The target is the bacterial [ribosomal protein bS18]-alanine N-acetyltransferase.

Target sequence: MLPEHLDEVLKIEEVSFPSPWKKQTYLNELLFNNFAHYFVCMLKGSVIGYMGMWIVIDEGHITTIAVAPEYRGKRIAEKMLNFAADYAKKWGAVKLVLEVRVSNLSAQKLYRRMGFKNIGIRKEYYSDSREDAIVMLKPIGNIDEEN

Starting binder sequence: PLDEIERRLDEFEAKARREIKDPKARAIILEMIRLMKKIIKAMKSGKASRREIRELIKEAARYFIHKGFRGSVKLPLSAQDRAYHLVAMLTDAL

Computed backbone of the complex, before any changes:
Amino acid sequence: MLPEHLDEVLKIEEVSFPSPWKKQTYLNELLFNNFAHYFVCMLKGSVIGYMGMWIVIDEGHITTIAVAPEYRGKRIAEKMLNFAADYAKKWGAVKLVLEVRVSNLSAQKLYRRMGFKNIGIRKEYYSDSREDAIVMLKPIGNIDEEN
Amino acid sequence: PLDEIERRLDEFEAKARREIKDPKARAIILEMIRLMKKIIKAMKSGKASRREIRELIKEAARYFIHKGFRGSVKLPLSAQDRAYHLVAMLTDAL
Repeated sequence: MLPEHLDEVLKIEEVSFPSPWKKQTYLNELLFNNFAHYFVCMLKGSVIGYMGMWIVIDEGHITTIAVAPEYRGKRIAEKMLNFAADYAKKWGAVKLVLEVRVSNLSAQKLYRRMGFKNIGIRKEYYSDSREDAIVMLKPIGNIDEEN
Repeated sequence: PLDEIERRLDEFEAKARREIKDPKARAIILEMIRLMKKIIKAMKSGKASRREIRELIKEAARYFIHKGFRGSVKLPLSAQDRAYHLVAMLTDAL
């Protein structure tokens, strides 16, 4: 993801999330956060999806993932998650972690199919709705391989 | 190196207590600082394993994600960036 992608990213962001991030938030992540890794999925020169994660030591934490509405149900999120797993492995990660709304059953089903398992709940995690989050983990390497 | 990071954390704490007026934002920044001081204490004690210290660093990073980056409470950008920088310095010191 480059700053030039952000106008298209923000269009998807605004229709995908109840509390969309602002351009300045993405710019700070891209320019100043040493843990942050952000990606775009491109089709014919257009942004059709994006994701980001923090990679800290041996853990990749997915911070955002979205697909443009017209490209949903076409396995784009699945492709981005597979890319993220491979990328995080190269950076030394042995697991991916994410949060998902308890009401988002379709995303939960996708994450289970992709090898994520429910490991807990964060109460009132989404402050816009006070909805709980399910915490999910996918092993992508040997968890105690690194010291 | 750890003494320098600890001095920067103490300055950050004092500045946060003085300058961050929103009590929710202040509490989040002070908790970030507390987690980083816990890492320093473990590193200086000589009794914590490298693996235990790595888990403390990951715990701090998860808090930064959940309360700072993903949280609804707007944190001062300079405080967020300083917190990220200091935990990265601790990671490099390991």

Nothing here is measured; every structure and every outcome is a computed prediction.

Would ordering Arg62Asp+Tyr84Ser give a better binder than the starting design, the first baseline? Binder Arg62, on helix 3, forms a salt bridge with target Glu59 near the like-charged Lys95, while binder Tyr84, on helix 4, lies against target Asn33 and Trp54.

No, the prediction is a worse binder. The model cannot place it reliably, so its contacts are unknown. Aspartate may repel target Glu59, and serine is probably too small to cover Trp54, but the trial cannot separate these effects.

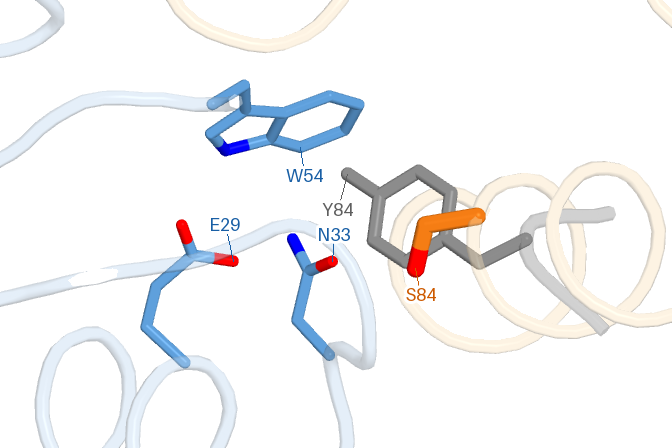
Tyr84Ser is shown with the old side chain in gray, the new one in orange, and target Glu29, Asn33 and Trp54 in blue. Here and below, any dashes link polar atoms that lie close in one sampled model; the description keeps to bonds found in a majority of the models.

Is the binder improved by Val87Leu? Its Val87, on helix 4, rests against target Phe35.

It appears so: predicted binding strengthens, and this variant becomes the baseline. Leucine meets the same ring, and its extra reach probably makes for a snugger hydrophobic fit.

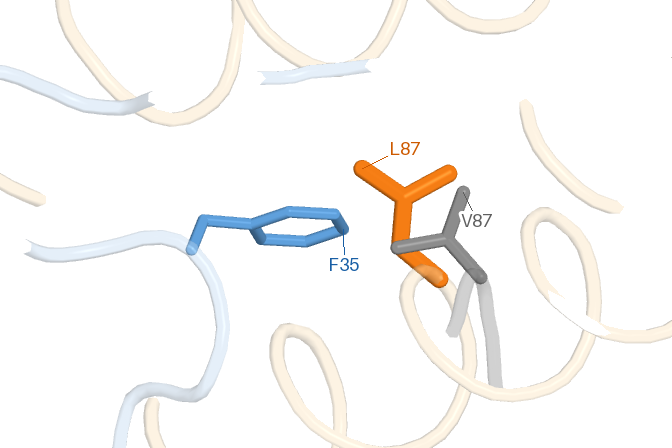
Val87Leu is shown beside target Phe35.

Is it true, as a colleague thinks, that His66Glu+Leu87Val is predicted to bind more poorly than the baseline? Binder His66, on helix 3, leans on target Tyr125, and binder Leu87 on target Phe35.

Yes, predicted binding is far poorer. Glu66 keeps the Tyr125 contact and forms a salt bridge with target Arg122, while binder Arg70 gains one with target Glu99. Val87 still meets Phe35 but undoes the previous gain, which likely explains part of the loss. The added charge pairs may not repay the cost of stripping water from them.

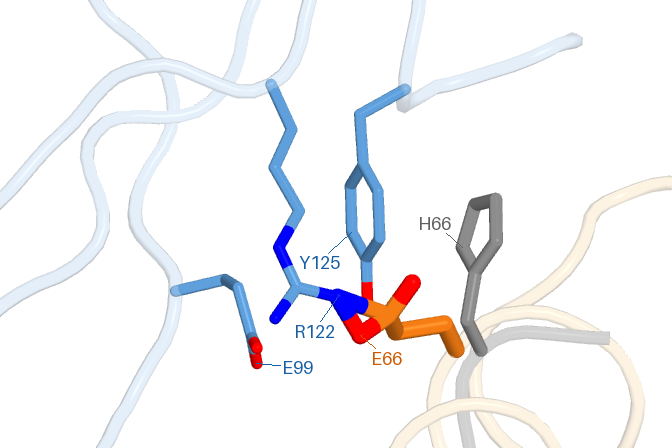
His66Glu is shown with target Glu99, Arg122 and Tyr125.

Does Lys58Ala+Ala88Tyr help or hurt? Binder Lys58, on helix 3, touches target Ile57 and pairs with Asp58, although the target's Lys95 is close. Binder Ala88, on helix 4, touches target Phe35.

It hurts predicted binding. Ala58 only grazes target Glu59, while Tyr88 spans target Asn34 and Phe35. Binder Asp81 gains a hydrogen bond to target Asn28, and binder Thr91 reaches target Ile57. The lost salt bridge may outweigh these additions, or tyrosine may fit poorly.

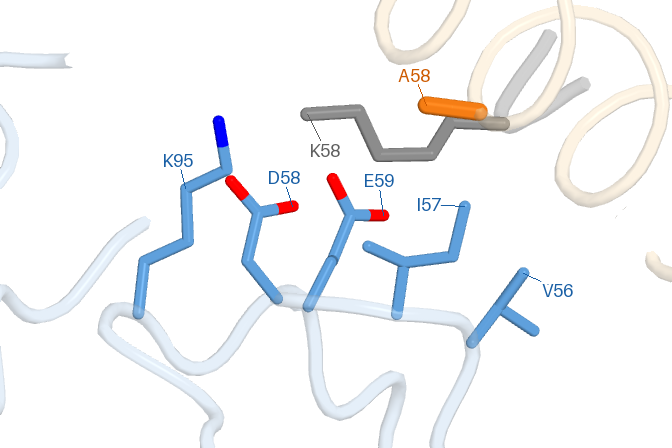
Lys58Ala is shown with target Val56, Ile57, Asp58, Glu59 and Lys95.

Is Ala61Glu+Leu77Met expected to bind more tightly than the baseline? Binder Ala61, on helix 3, nestles against target Trp54 and Val56; binder Leu77, on helix 4, just brushes target Gln24 and Asn28.

No, it is predicted to bind far less tightly, and no dependable arrangement of the complex emerges. Forcing a larger, charged side chain into alanine's hydrophobic site is a likely cause, though methionine may contribute.

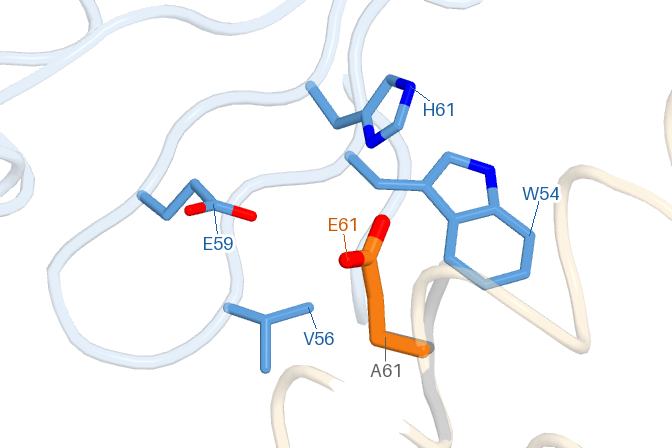
Ala61Glu is shown with target Trp54, Val56, Glu59 and His61.

Would ordering Leu94Phe give a better binder than the baseline? Leu94, the binder's last residue, makes only glancing contact with target Ile57.

No, a worse binder is expected. Phenylalanine also scarcely reaches Ile57, while binder Arg54 gains packing and a hydrogen bond to the backbone of target Asn147. These contacts do not explain the decline.

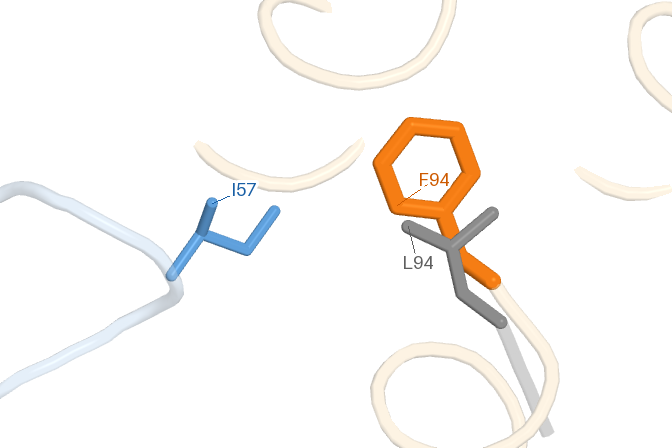
Leu94Phe is shown near target Ile57.

Is the binder improved by Lys58Tyr? This replacement removes the lysine that touches target Ile57 and pairs with Asp58 near Lys95.

It appears not; modelled binding worsens. Tyrosine lies against target Val56 and Glu59 and offers Asp58 a hydrogen bond in place of the salt bridge. Together with the alanine trial, this suggests that the positive charge is worth keeping despite the nearby target lysine.

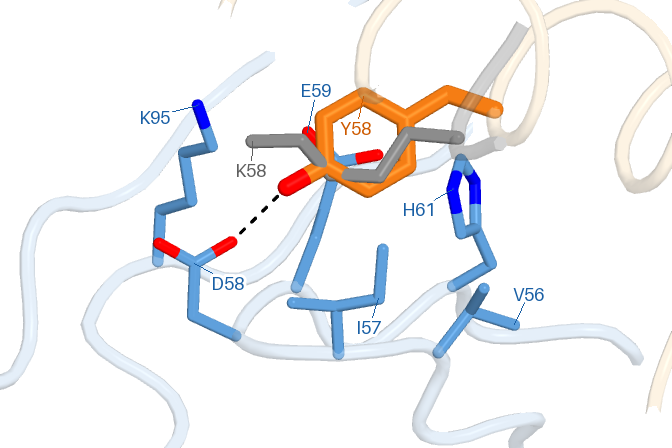
Lys58Tyr is shown with target Val56, Ile57, Asp58, Glu59, His61 and Lys95.

Is a colleague justified in thinking that Arg70Val+Leu77Tyr has poorer predicted binding than the baseline? Binder Arg70, on helix 3, contacts target Thr63 and Tyr125 and hydrogen-bonds to the Thr63 backbone. Binder Leu77 skims target Gln24 and Asn28.

No, it is predicted to bind far more strongly and becomes the baseline. Val70 sits against target Tyr125 and Tyr126, and Tyr77 settles onto Gln24 and Asn28. Binder Val70 and Ser72 make backbone hydrogen bonds with target Ser127, and binder His66 bonds to the Tyr125 backbone. Compact valine may suit this aromatic loop, while tyrosine may fill a gap at the target's helix; this trial alone cannot divide the credit.

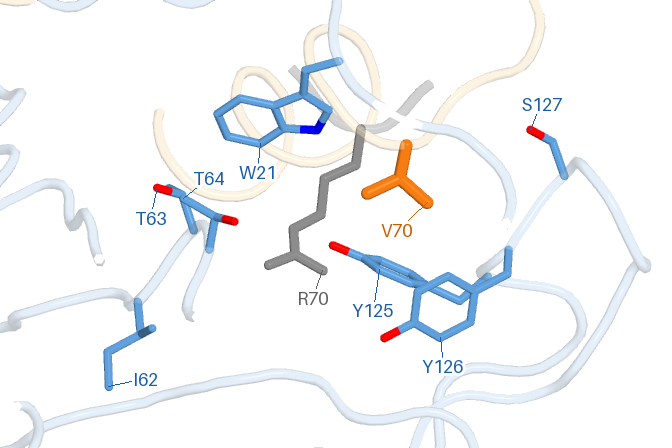
Arg70Val is shown with target Trp21, Thr63, Tyr125, Tyr126 and Ser127.

Does Ile65Val+Tyr77Gln help or hurt? Binder Ile65, on helix 3, covers the target's strand residues Trp54, His61 and Thr63, and binder Tyr77 lies on target Gln24 and Asn28.

It hurts badly in the prediction. Val65 retains only Trp54, and Gln77 hardly reaches target Thr25 and Asn28. Binder Ala61 also loses target Trp54, and binder Val70 its bond to target Ser127. Both replacements shrink a side chain, so looser packing at two sites is a plausible cause.

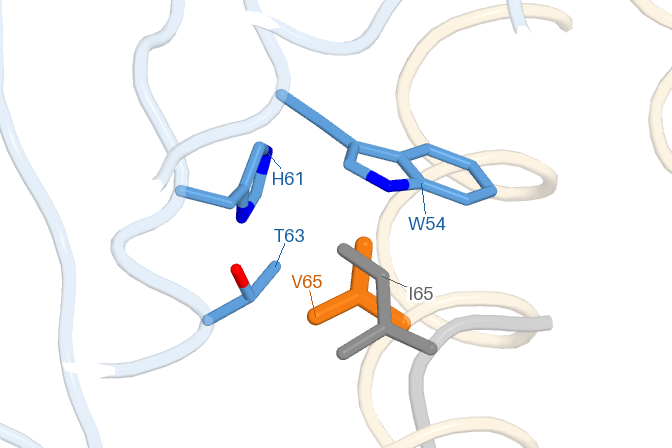
Ile65Val is shown with target Trp54, His61 and Thr63.

Is Ile65Leu+His66Phe predicted to bind more tightly than the baseline? Binder Ile65 touches target Trp54, His61 and Thr63; binder His66 rests on target Tyr125 and hydrogen-bonds to its backbone.

No, less tightly, according to the model. Leu65 misses Thr63. Phe66 spreads over target Glu99, Arg122 and Tyr125 but cannot make histidine's hydrogen bond, and binder Val70 loses target Tyr126. Either isoleucine's particular shape or histidine's polar ring may be what is missed.

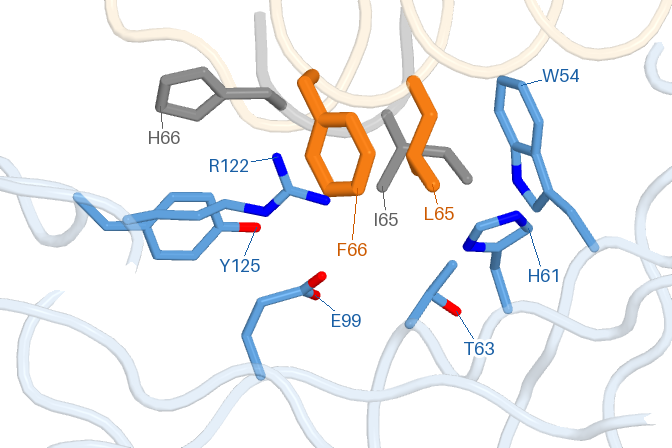
Ile65Leu+His66Phe is shown with target Trp54, His61, Thr63, Glu99, Arg122 and Tyr125.

Would ordering Leu87Arg give a better binder? In the baseline, Leu87 makes a hydrophobic contact with target Phe35.

No, the computed result is a far worse binder. Arginine leaves Phe35 to pair with target Glu29 and touch Asn33 and Trp54. The whole binder shifts, and its Arg54 loses a salt bridge with target Asp58. Position 87 seems to anchor helix 4 through nonpolar contact, for which a new charge pair is a poor substitute.

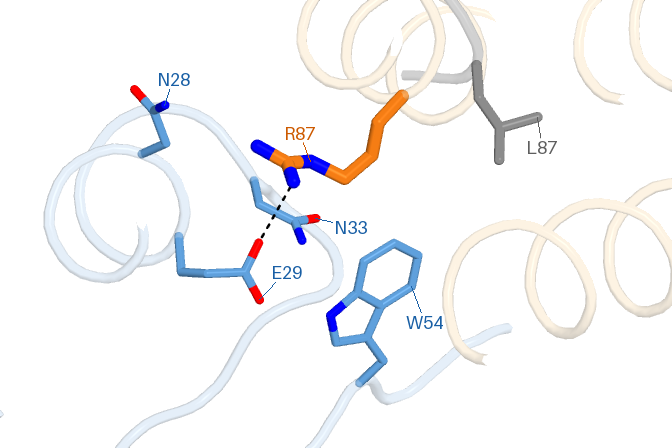
Leu87Arg is shown with target Asn28, Glu29, Asn33 and Trp54, the old binder overlaid on the new pose.

Is the binder improved by Phe64Asp+Tyr77Ser? Its Phe64, on helix 3, meets target Trp54, and its Tyr77 meets target Gln24 and Asn28.

It appears not; predicted binding worsens sharply. Asp64 only brushes target Tyr125, Ser77 finds no lasting partner, and the binder moves, losing contacts further along helix 3. Trading two large rings for small polar groups probably removes surface that holds it in place.

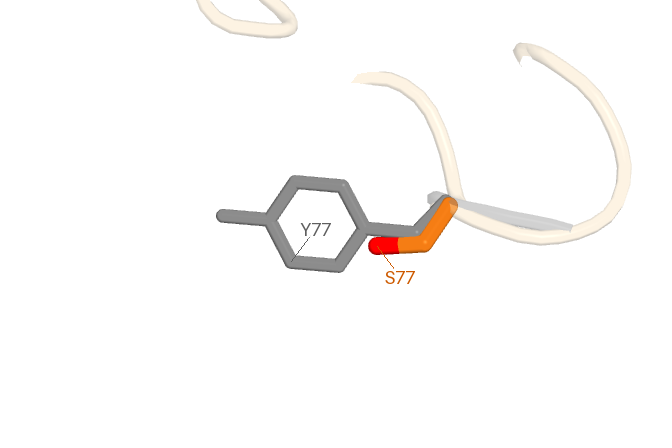
Tyr77Ser is shown with the old binder overlaid on the new pose and no target residue near enough to draw.

Is it true, as a colleague suspects, that Arg62Phe+Thr91Ile is predicted to bind more poorly than the baseline? Binder Arg62 pairs with target Glu59 near the positive Lys95 and Arg122. Binder Thr91, on helix 4, touches target Phe35.

Yes, far more poorly by the model's estimate. Phe62 lies on target Val56, Glu59 and His61, Ile91 keeps Phe35, and binder His66 trades its bond to the target's Tyr125 backbone for one to Arg122. Although binder Lys58 now pairs with Glu59, losing arginine's salt bridge may be costly. That fits the Arg62Asp trial too, but neither isolates position 62.

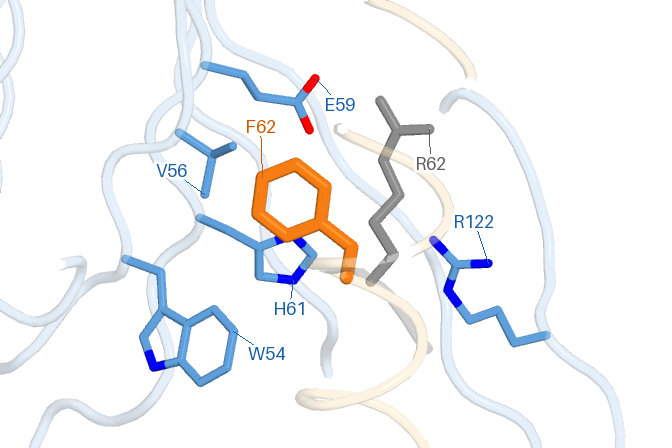
Arg62Phe is shown with target Trp54, Val56, Glu59, His61 and Arg122.

Does Phe69Leu+Asp81Ala help or hurt? Binder Phe69, on helix 3, sits among target Trp21, Thr25, Glu29, Trp54 and Thr63. Binder Asp81, on helix 4, lies against target Phe32.

It helps predicted binding, and both replacements join the baseline. Leu69 keeps all those neighbors except Thr25 and adds a backbone hydrogen bond with Trp21; Ala81 stays on Phe32. Binder Tyr84 gains a hydrogen bond to target Glu29, and binder Tyr77 a backbone bond with target Asn28, although Val70 loses its bond to target Ser127. Leucine may seat more easily in the pocket, and alanine may suit a nonpolar ring better than a carboxylate does.

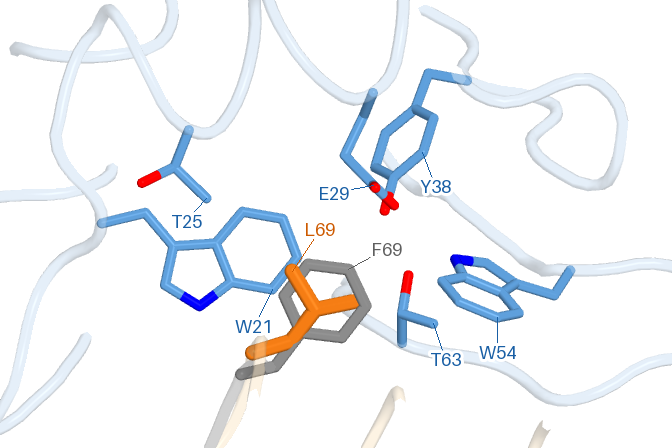
Phe69Leu is shown with target Trp21, Thr25, Glu29, Tyr38, Trp54 and Thr63.

Is Arg54Lys+Tyr77Leu expected to bind more tightly than the baseline? Binder Arg54, on helix 3, touches target Ile57 and pairs with Asp58. Binder Tyr77 touches target Gln24 and makes a backbone hydrogen bond with Asn28.

No, it is predicted to bind about as tightly, so the baseline stands. Lys54 keeps Ile57 without the salt bridge, while Leu77 contacts Gln24 and Asn28 and preserves the backbone bond. Unless the two effects cancel, leucine serves about as well as tyrosine here, hinting that Arg70Val supplies much of the earlier joint gain.

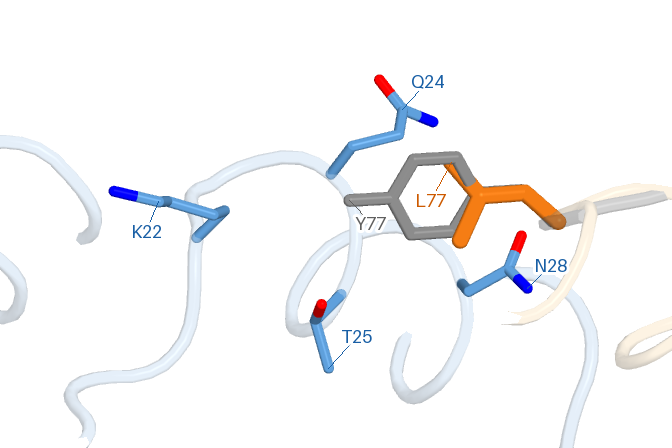
Tyr77Leu is shown with target Lys22, Gln24, Thr25 and Asn28.

Would ordering Arg51Ser+Ala88Asn give a better binder? Binder Arg51, on helix 3, touches the target's terminal Asn147, and binder Ala88 touches target Phe35.

No, the model expects a worse one. Ser51 has no consistent contact, Asn88 meets target Asn34 and Phe35, and binder Arg54 loses its salt bridge with target Asp58. As with Ala88Tyr, a larger residue may be unwelcome beside Phe35, though both trials also remove a positive side chain.

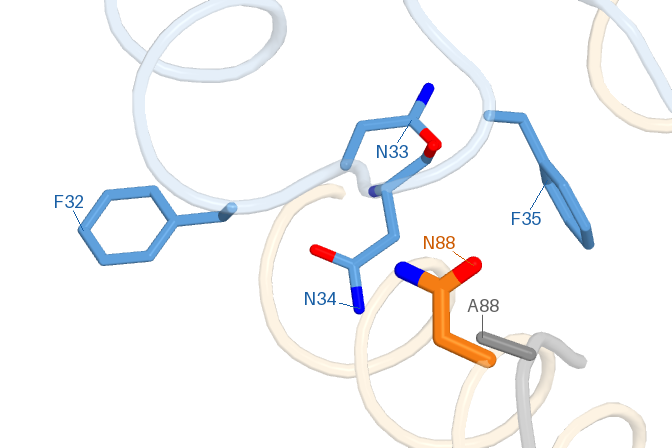
Ala88Asn is shown with target Phe32, Asn33, Asn34 and Phe35.

The best design in the series carries Phe69Leu+Arg70Val+Leu77Tyr+Asp81Ala+Val87Leu. It is predicted to bind far better than the start, with a confidently modelled interface.

Final binder sequence: PLDEIERRLDEFEAKARREIKDPKARAIILEMIRLMKKIIKAMKSGKASRREIRELIKEAARYFIHKGLVGSVKLPYSAQARAYHLLAMLTDAL

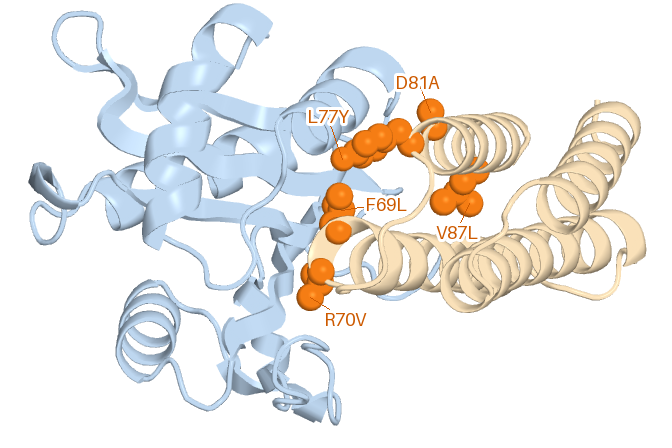
The final complex is shown with the target in pale blue, the binder in pale orange, and side chains that differ from the start as orange spheres.

The predictions favor a binder that covers the target's aromatic residues with well-fitted, mostly nonpolar side chains. On helix 3, small Ala61, aromatic Phe64, branched Ile65 and Leu69 surround target Trp54, while compact Val70 and hydrogen-bonding His66 engage the target's Tyr125 loop. On helix 4, position 77 takes tyrosine or leucine, Ala81 meets target Phe32, Tyr84 links target Trp54 and Glu29, and Leu87 and small Ala88 cover target Phe35. Positive side chains at binder positions 58 and 62 complement target Asp58 and Glu59.

The evidence is cleanest for binder Leu87 and Lys58, where single replacements isolate the effect; most other preferences are inferred from pairs. The predictions disfavor putting charge at binder positions 61, 64 or 87, removing the positive charge at 58 or 62, and trimming 65 or 77 until packing is lost. Extra contacts or a new salt bridge do not by themselves improve predicted binding.